# Shaping a minibinder against an Hsp90 activator homologue domain

An exposed β-strand beside a helix poses two chemical problems. The strand's backbone needs hydrogen-bonding partners, while the small side chains of the helix leave a shallow surface to be covered. Such a site was addressed here with a 74-residue minibinder against an Actinomycetes protein containing an Activator of Hsp90 ATPase homologue 1/2-like C-terminal domain. All structures and binding outcomes were computed, and none was measured.

Target sequence: MGRTDRASLLIHVDRTDVFAALTTREALLSWLPPQGMHGRFERFDLRQGGSYRLVLTYDDPSDAPGKTSADSDVSEARISRLVPGEQLVQQIDFESDDPAFQGTMQLEWNLRSVEEGTEVEIVARQVPDGIRARDHAQGITSSLANLAGYLEP

Starting binder: MKHKYKLLKVIATFYKDDDGKEGIDAKLHQDDLEIEIDDDELEEVLEELKFDEEEDDDDNGKYKIKYYIPVKIR

Modelled complex:
Amino acid sequence: MGRTDRASLLIHVDRTDVFAALTTREALLSWLPPQGMHGRFERFDLRQGGSYRLVLTYDDPSDAPGKTSADSDVSEARISRLVPGEQLVQQIDFESDDPAFQGTMQLEWNLRSVEEGTEVEIVARQVPDGIRARDHAQGITSSLANLAGYLEP
Amino acid sequence: MKHKYKLLKVIATFYKDDDGKEGIDAKLHQDDLEIEIDDDELEEVLEELKFDEEEDDDDNGKYKIKYYIPVKIR
């Protein structure tokens, strides 16, 4: 089994609203990039069996370690499971010549209704060796915090 | 110029699996902590709030860190 990274947060909105934010192009661009970065989709077809291509660029170029040879991080995602209001599973490939970023990472978003809202969990499986644990923790927790900020008043 | 931020607390546990690969399990909490601060000063304050927590009964590199993620409030 490959490395697994997890993060979770209780968000005080219904899981239908959370799921919409996970699957809407404009919402994703608003909250998904980690703080210090911005994103764009070169392709966006987010449905069962669809795919997207995401380009993440550092707001300050001096912060860019880069997972690719370009000044940005590029990834492709195939949507392998989409259960409205409950789960989104993606197969992520990073565009890089570096062997440490090869392989396919599985990224799960799991939503569970609780009394105060929705427990949102990210589970990343088979995380490439090139993504250090401390950096990934910062990235996925930043994205979850942004999601909460996007959804809650 | 100062902006208001909500600070979300993160408790991130770092561990090594049986293959020696380091992974993470993080929990975020919305604790109603807010700060009004210049953007230039924010990063320094966040670094001052970061805290490493040792595991007394773990001899193989398991450890926790606590840190805060800011979310700008309108």
């Amino acid at each position: 089994m490959g490395r697994t990274d997890r993060a979770s947060l209780l968000i005080h909105v219904d899981r239908t609203d959370v799921f919409a934010a996970l699957t809407t192009r404009e919402a994703l661009l608003s909250w998904l990039p980690p703080q210090g970065m911005h994103g764009r989709f070169e392709r966006f077809d987010l449905r069962q069996g669809g795919s997207y291509r995401l380009v993440l660029t550092y707001d300050d170029p001096s912060d860019a370690p880069g997972k690719t040879s370009a000044d940005s991080d590029v990834s492709e995602a195939r949507i392998s499971r989409l259960v409205p209001g409950e789960q989104l599973v993606q197969q992520i490939d990073f565009e890089s010549d570096d062997p440490a970023f090869q392989g396919t990472m599985q990224l799960e978003w799991n939503l569970r209704s609780v009394e105060e809202g929705t427990e949102v969990e990210i589970v990343a499986r088979q995380v490439p060796d090139g993504i250090r644990a401390r950096d990934h923790a910062q990235g996925i927790t930043s994205s979850l915090a942004n999601l909460a900020g996007y959804l809650e008043p | 110029m100062k902006h208001k931020y909500k600070l979300l607390k993160v408790i991130a546990t770092f561990y090594k699996d049986d293959d020696g690969k380091e992974g993470i399990d993080a929990k975020l909490h919305q604790d109603d902590l807010e700060i009004e601060i210049d953007d230039d000063e924010l990063e320094e304050v966040l670094e001052e709030l970061k805290f490493d927590e040792e595991e007394d009964d773990d001899d193989n590199g398991k450890y926790k860190i606590k840190y805060y993620i800011p979310v700008k409030i309108r």

Initially, the binder's second strand paired with the target strand around Arg6 and Ser8, while its first and fourth strands covered the helix from target Ala133 to Ala145. Each round edited the running best. Residues below are the binder's unless assigned to the target.

## Round 1: tyrosine in place of Leu8, valine in place of Ile24, leucine in place of His29

These edits were predicted to improve binding and were carried forward. On the first strand, Tyr8 kept leucine's contacts with target Leu9 and Ala145 and also reached Ala148, plausibly covering more helix. Val24 preserved strand pairing but lost target Ala133 and Ile140. Position 29 remained marginal to the interface.

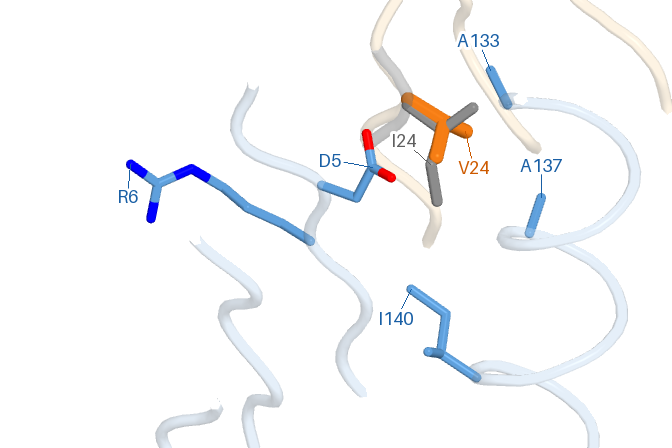
Valine in place of Ile24 near target Asp5, Arg6 and Ala137, with the old side chain gray, the new orange and target residues blue. These views use one predicted model apiece and draw its polar contacts as dashes; the text follows the consensus of the predictions, so the two can differ.

## Round 2: alanine in place of Gly23, glutamate in place of Gln30, lysine in place of Glu48

Predicted binding was essentially unchanged, and the running best stood. In its loop, Glu30 gave up glutamine's hydrogen bonds to target Leu10 and Glu152 for one to His12, perhaps offsetting repulsion from Glu152. Positions 23 and 48 made little or no contact.

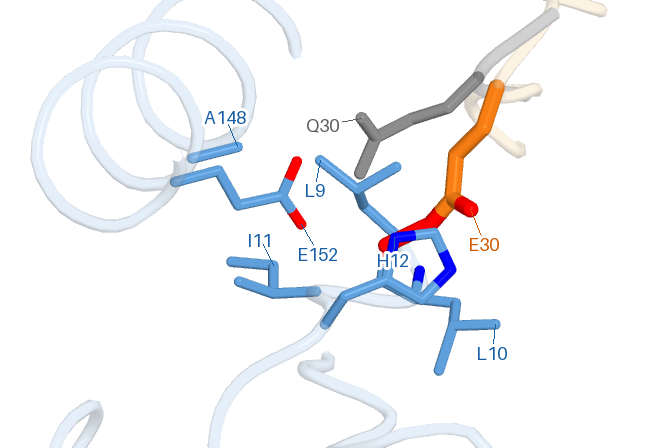
Glutamate in place of Gln30, with target Leu10, His12 and Glu152.

## Round 3: tyrosine in place of Asp19, leucine in place of Ala26, leucine in place of Ile69

This combination was predicted to impair binding. Leu26 reached target Ala137, Ile140 and Thr141, and Tyr19 met target Met1. However, Leu69 lost isoleucine's contacts with target Ser142 and Ala145, and other helix contacts disappeared. Added bulk may have displaced existing packing.

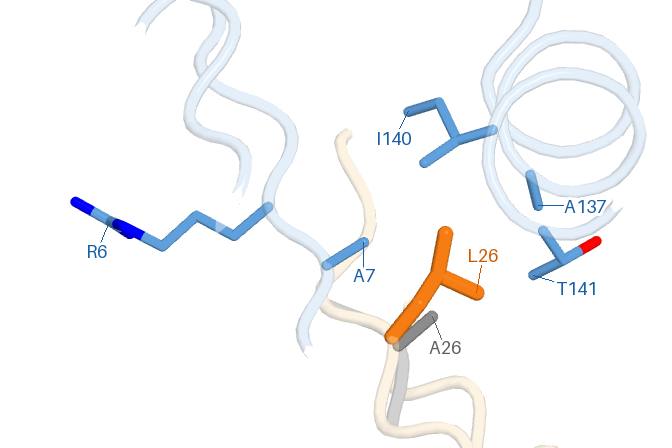
Leucine in place of Ala26, with target Ala137, Ile140 and Thr141.

## Round 4: lysine in place of Tyr8, serine in place of Asp19, serine in place of Leu28

The edits were expected to impair binding. Ser28 maintained strand pairing but lost target Thr141, Leu144 and Ala145, while Lys8 retained only target Leu9. Both probably left nonpolar helix surface uncovered. Position 19 stayed peripheral.

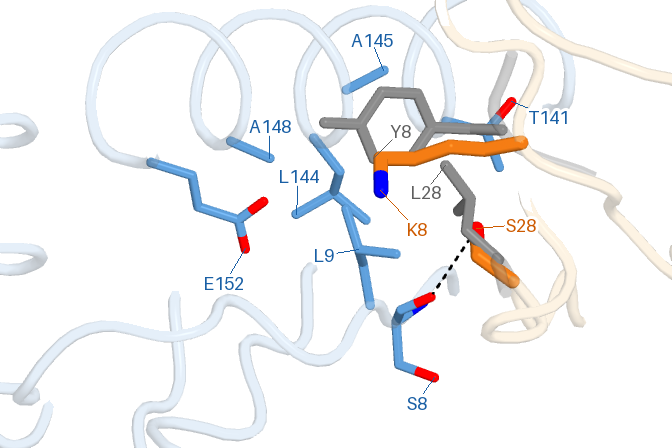
Serine in place of Leu28 and lysine in place of Tyr8, with target Leu9, Leu144 and Ala145.

## Round 5: leucine in place of Val10, methionine in place of Asp17, arginine in place of Lys21

The prediction was a severe impairment of binding. Arg21 lacked lysine's salt bridge to target Asp129, Met17 made no stable contact, and Leu10 still met target Thr141. New backbone bonds to target Thr4 suggested that strand pairing had rearranged.

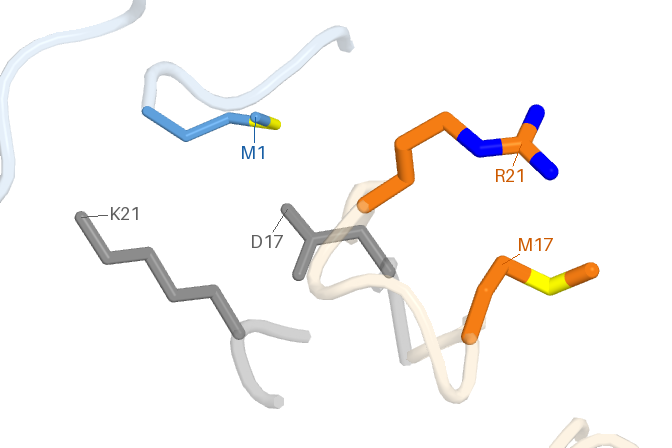
Arginine in place of Lys21 and methionine in place of Asp17 near target Met1, with the old binder superposed on the new pose.

## Round 6: glutamate in place of Asp17, arginine in place of Lys21, arginine in place of Tyr67

Together these were predicted to impair binding. Arg21 kept the bridge to target Asp129 this time, and Glu17 remained peripheral. The likelier cost lay on the fourth strand, where Arg67 lay against target Gln138 without tyrosine's hydrogen bonds to Thr141 and the Ala137 backbone.

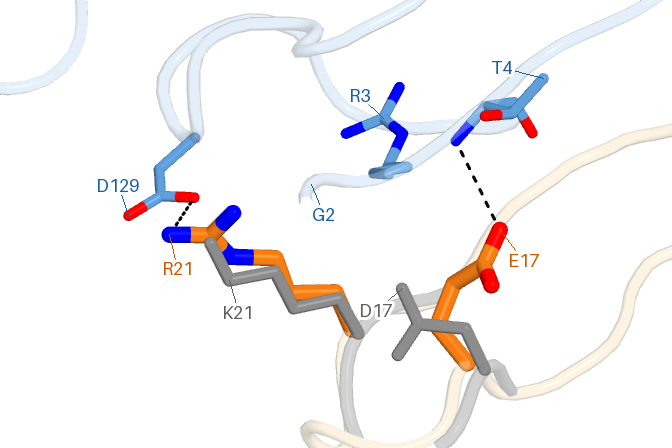
Arginine in place of Lys21 and glutamate in place of Asp17, with target Arg3 and Asp129.

## Round 7: aspartate in place of Phe14, glutamine in place of Asp19, valine in place of Glu22

Binding was impaired in the prediction. Phe14 had covered target Ala133, Arg134 and Ala137, whereas aspartate offered only a salt bridge to Arg134, probably a poor exchange on an exposed surface. Val22 lost target Ala133 and the backbone bond to Arg3. Gln19 only grazed the target.

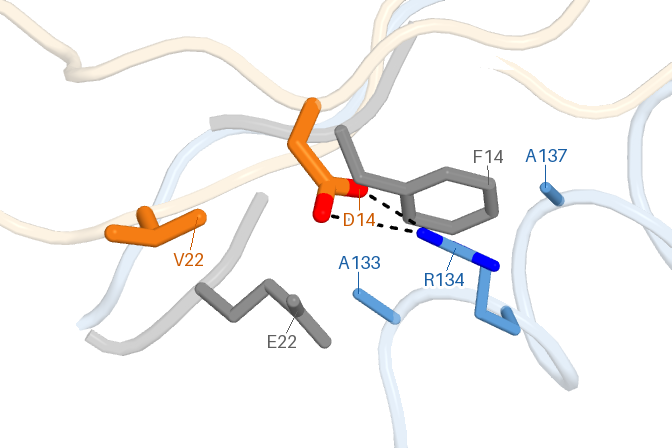
Aspartate in place of Phe14 and valine in place of Glu22, with target Ala133, Arg134 and Ala137.

## Round 8: histidine in place of Leu28, tyrosine in place of Asp52, aspartate in place of Pro70

These changes were also predicted to impair binding. His28 hydrogen-bonded to the target backbone at Ser8 and Thr141, but lost leucine's backbone pairing and its contact with target Ala145. A polar ring may have suited this nonpolar patch poorly. Positions 52 and 70 had little contact either way.

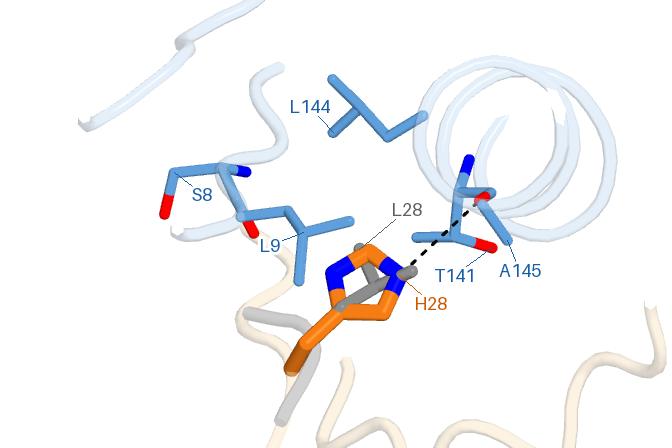
Histidine in place of Leu28, with target Ser8, Thr141 and Ala145.

## Round 9: glycine in place of Asp17, arginine in place of Leu28, leucine in place of Tyr67

This set was predicted to impair binding greatly. Arg28 formed a salt bridge with target Glu152, abandoning its helix packing and its pairing with target Ser8. Leu67 lost both of tyrosine's hydrogen bonds, and Gly17 had no lasting contact. Two holds on the helix thus vanished together, plausibly explaining the large effect.

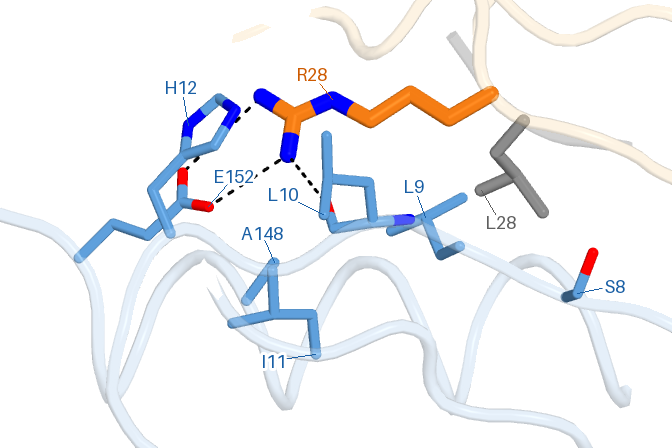
Arginine in place of Leu28, with target Ser8, Leu9 and Glu152.

## Round 10: methionine in place of Tyr15, tyrosine in place of Glu22, glutamate in place of Asp25

No clear change in binding was predicted, so the edits were set aside. Met15 lost the hydrogen bond to target Thr4, and Tyr22 lost target Ala133 while keeping its backbone bond to Arg3. Glu25 still lay against target Arg6. The lost contacts appeared dispensable.

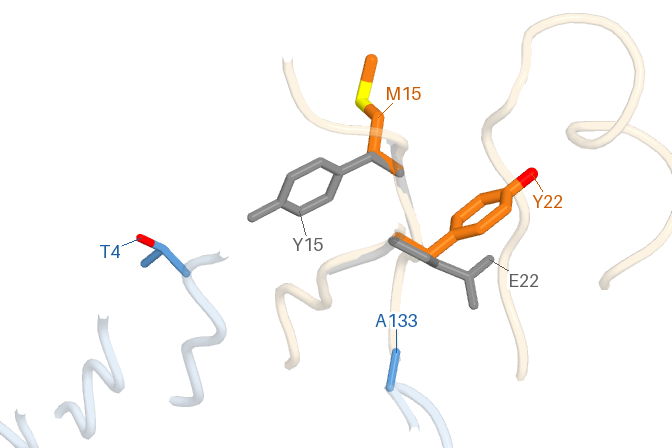
Tyrosine in place of Glu22 and methionine in place of Tyr15, with target Thr4 and Ala133.

## Round 11: lysine in place of Tyr8, isoleucine in place of Val10, tryptophan in place of Phe14

A large impairment of binding was predicted. Ile10 and Trp14 kept their predecessors' partners, but Lys8 lost target Leu9 and Ala148. The salt bridges from Lys6 to target Glu152 and Lys21 to target Asp129 also broke, suggesting a disturbance across the interface.

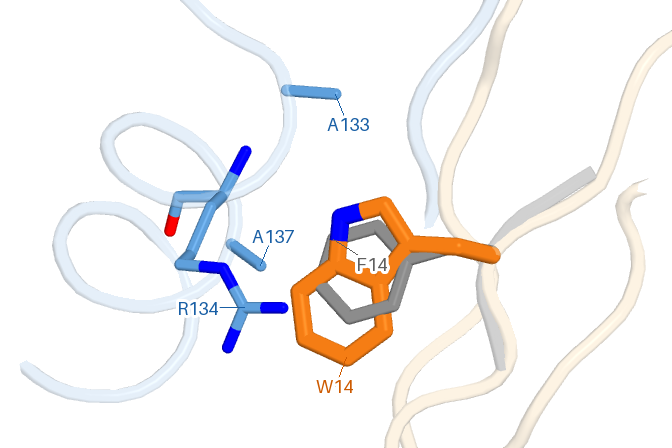
Tryptophan in place of Phe14, with target Ala133, Arg134 and Ala137.

## Round 12: arginine in place of Lys6, glutamate in place of Tyr8, tyrosine in place of Ala26

The edits were predicted to impair binding severely. The binder could not be placed reliably, so its new contacts were unknown. Glutamate on the nonpolar patch vacated by Tyr8, or crowding where Ala26 had met target Ala7, might have contributed.

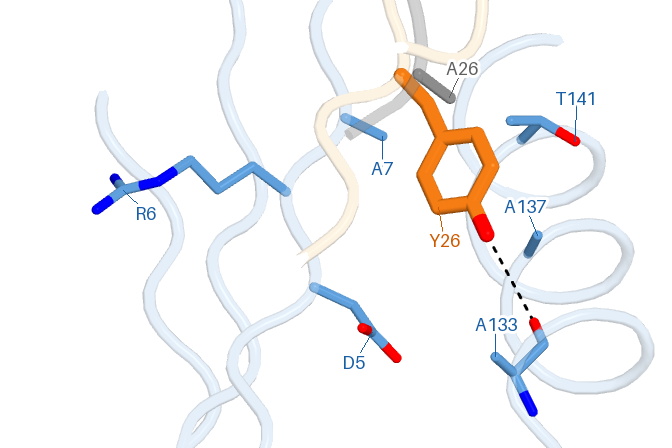
Tyrosine in place of Ala26, with target Ala7, Ala137 and Thr141.

## Round 13: glutamate in place of Gln30, leucine in place of Glu53, valine in place of Tyr67

Modelled binding was impaired. Glu30 again bonded to target His12 close to Glu152, and position 53 stayed off the interface. Since Glu30 had been tolerated in round 2, suspicion fell on Val67, which lost tyrosine's hydrogen bonds to the helix.

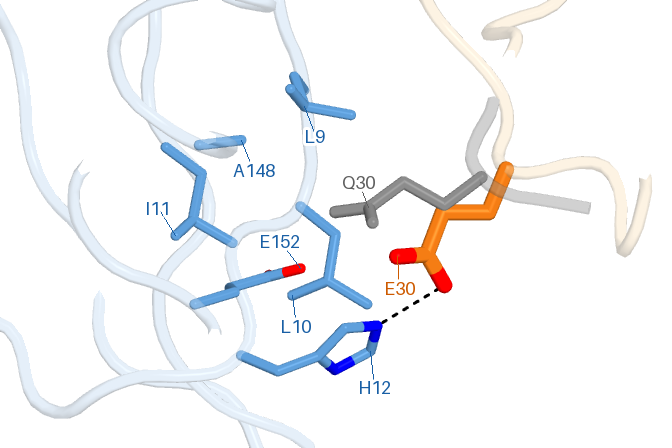
Glutamate in place of Gln30, with target Leu9, His12 and Glu152.

## Round 14: glutamate in place of Tyr8, isoleucine in place of Leu28, tryptophan in place of Gln30

Here the edits were expected to impair binding sharply. Trp30 spread across target Leu9, His12, Ala148 and Glu152, but Glu8 lost all stable contact and Ile28 lost target Ala145. Lys6 also lost its salt bridge. Packing at the edge apparently could not compensate.

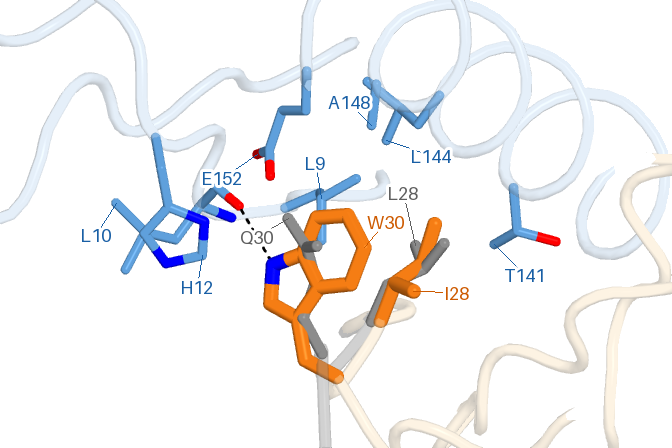
Tryptophan in place of Gln30 and isoleucine in place of Leu28, with target Leu9, His12 and Leu144.

## Round 15: proline in place of Val24, tyrosine in place of Leu28, leucine in place of Ile69

Predicted binding was heavily impaired. Proline, which lacks an amide hydrogen, lost the backbone bond to target Asp5, and neighbouring pairing rearranged. Tyr28 kept leucine's packing partners and bonded to the helix backbone, but no longer paired with target Ser8. Leu69 lost target Ser142. Disrupted strand pairing was a plausible cause.

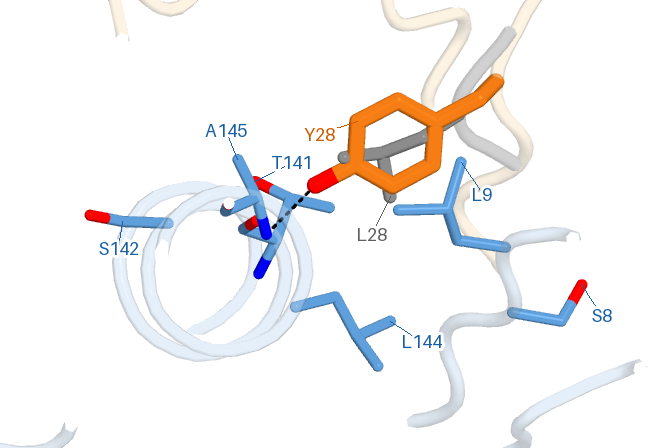
Tyrosine in place of Leu28, with target Ser8, Thr141 and Ala145.

## Round 16: tyrosine in place of Gln30, arginine in place of Ile65, leucine in place of Tyr68

This combination was predicted to improve binding and became the running best. Tyr30 lost glutamine's hydrogen bonds and only brushed target Leu9, Arg65 replaced packing on target Arg134 with a nearby like charge, and position 68 made no stable contact. These changes did not explain the gain. Elsewhere, Asp17 gained a hydrogen bond to the backbone of target Arg3, and Lys6 traded its salt bridge with target Glu152 for a bond to that residue's backbone.

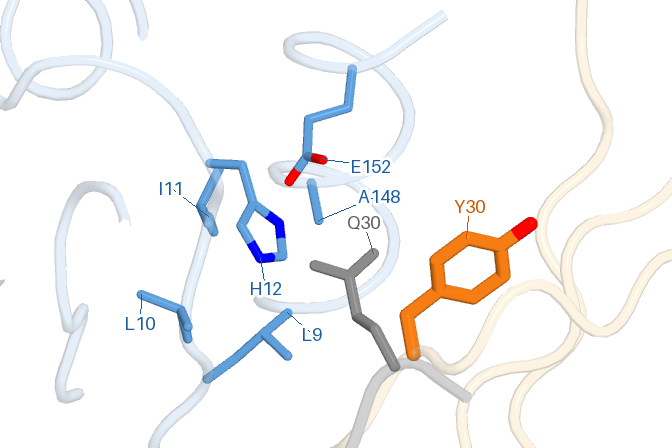
Tyrosine in place of Gln30, with target Leu9, His12 and Glu152.

## What the target wants from a binder

The best design combined the edits of rounds 1 and 16. It was predicted to bind better than the starting design, with a confidently modelled interface.

Final binder: MKHKYKLYKVIATFYKDDDGKEGVDAKLLYDDLEIEIDDDELEEVLEELKFDEEEDDDDNGKYKRKYLIPVKIR

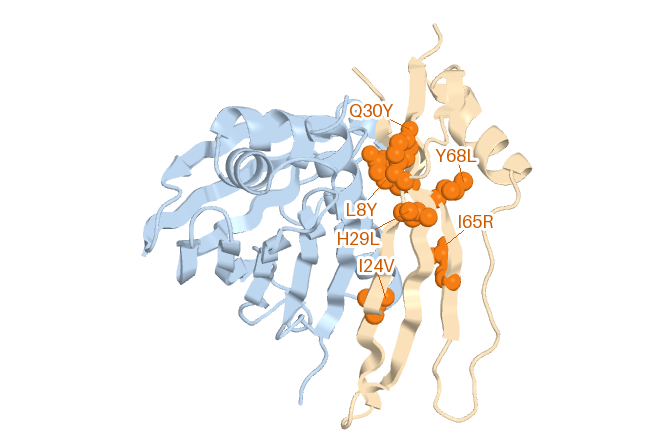
The final complex, with the target pale blue, the binder pale orange and the side chains changed from the start as orange spheres.

Because edits came in groups, individual preferences remained inferences. The predictions favored unbroken backbone pairing through Val24, Ala26 and Leu28, with a small side chain at 26. They also favored nonpolar cover for the target helix: Tyr8 over its Ala145 and Ala148, Phe14 over its Ala133 and Ala137, and Leu28 against its Leu9 and Leu144, supported by Val10 and Ile69. Tyr67 supplied hydrogen bonds to the helix, and Lys21 a salt bridge to target Asp129. Positions 15 and 30 appeared more tolerant.

The predictions disfavored sets that placed charge at 8, 14 or 28, bulk at 26 or proline at 24, and every set that replaced Leu28 or Tyr67. New salt bridges did not rescue designs that had given up nonpolar packing on the helix.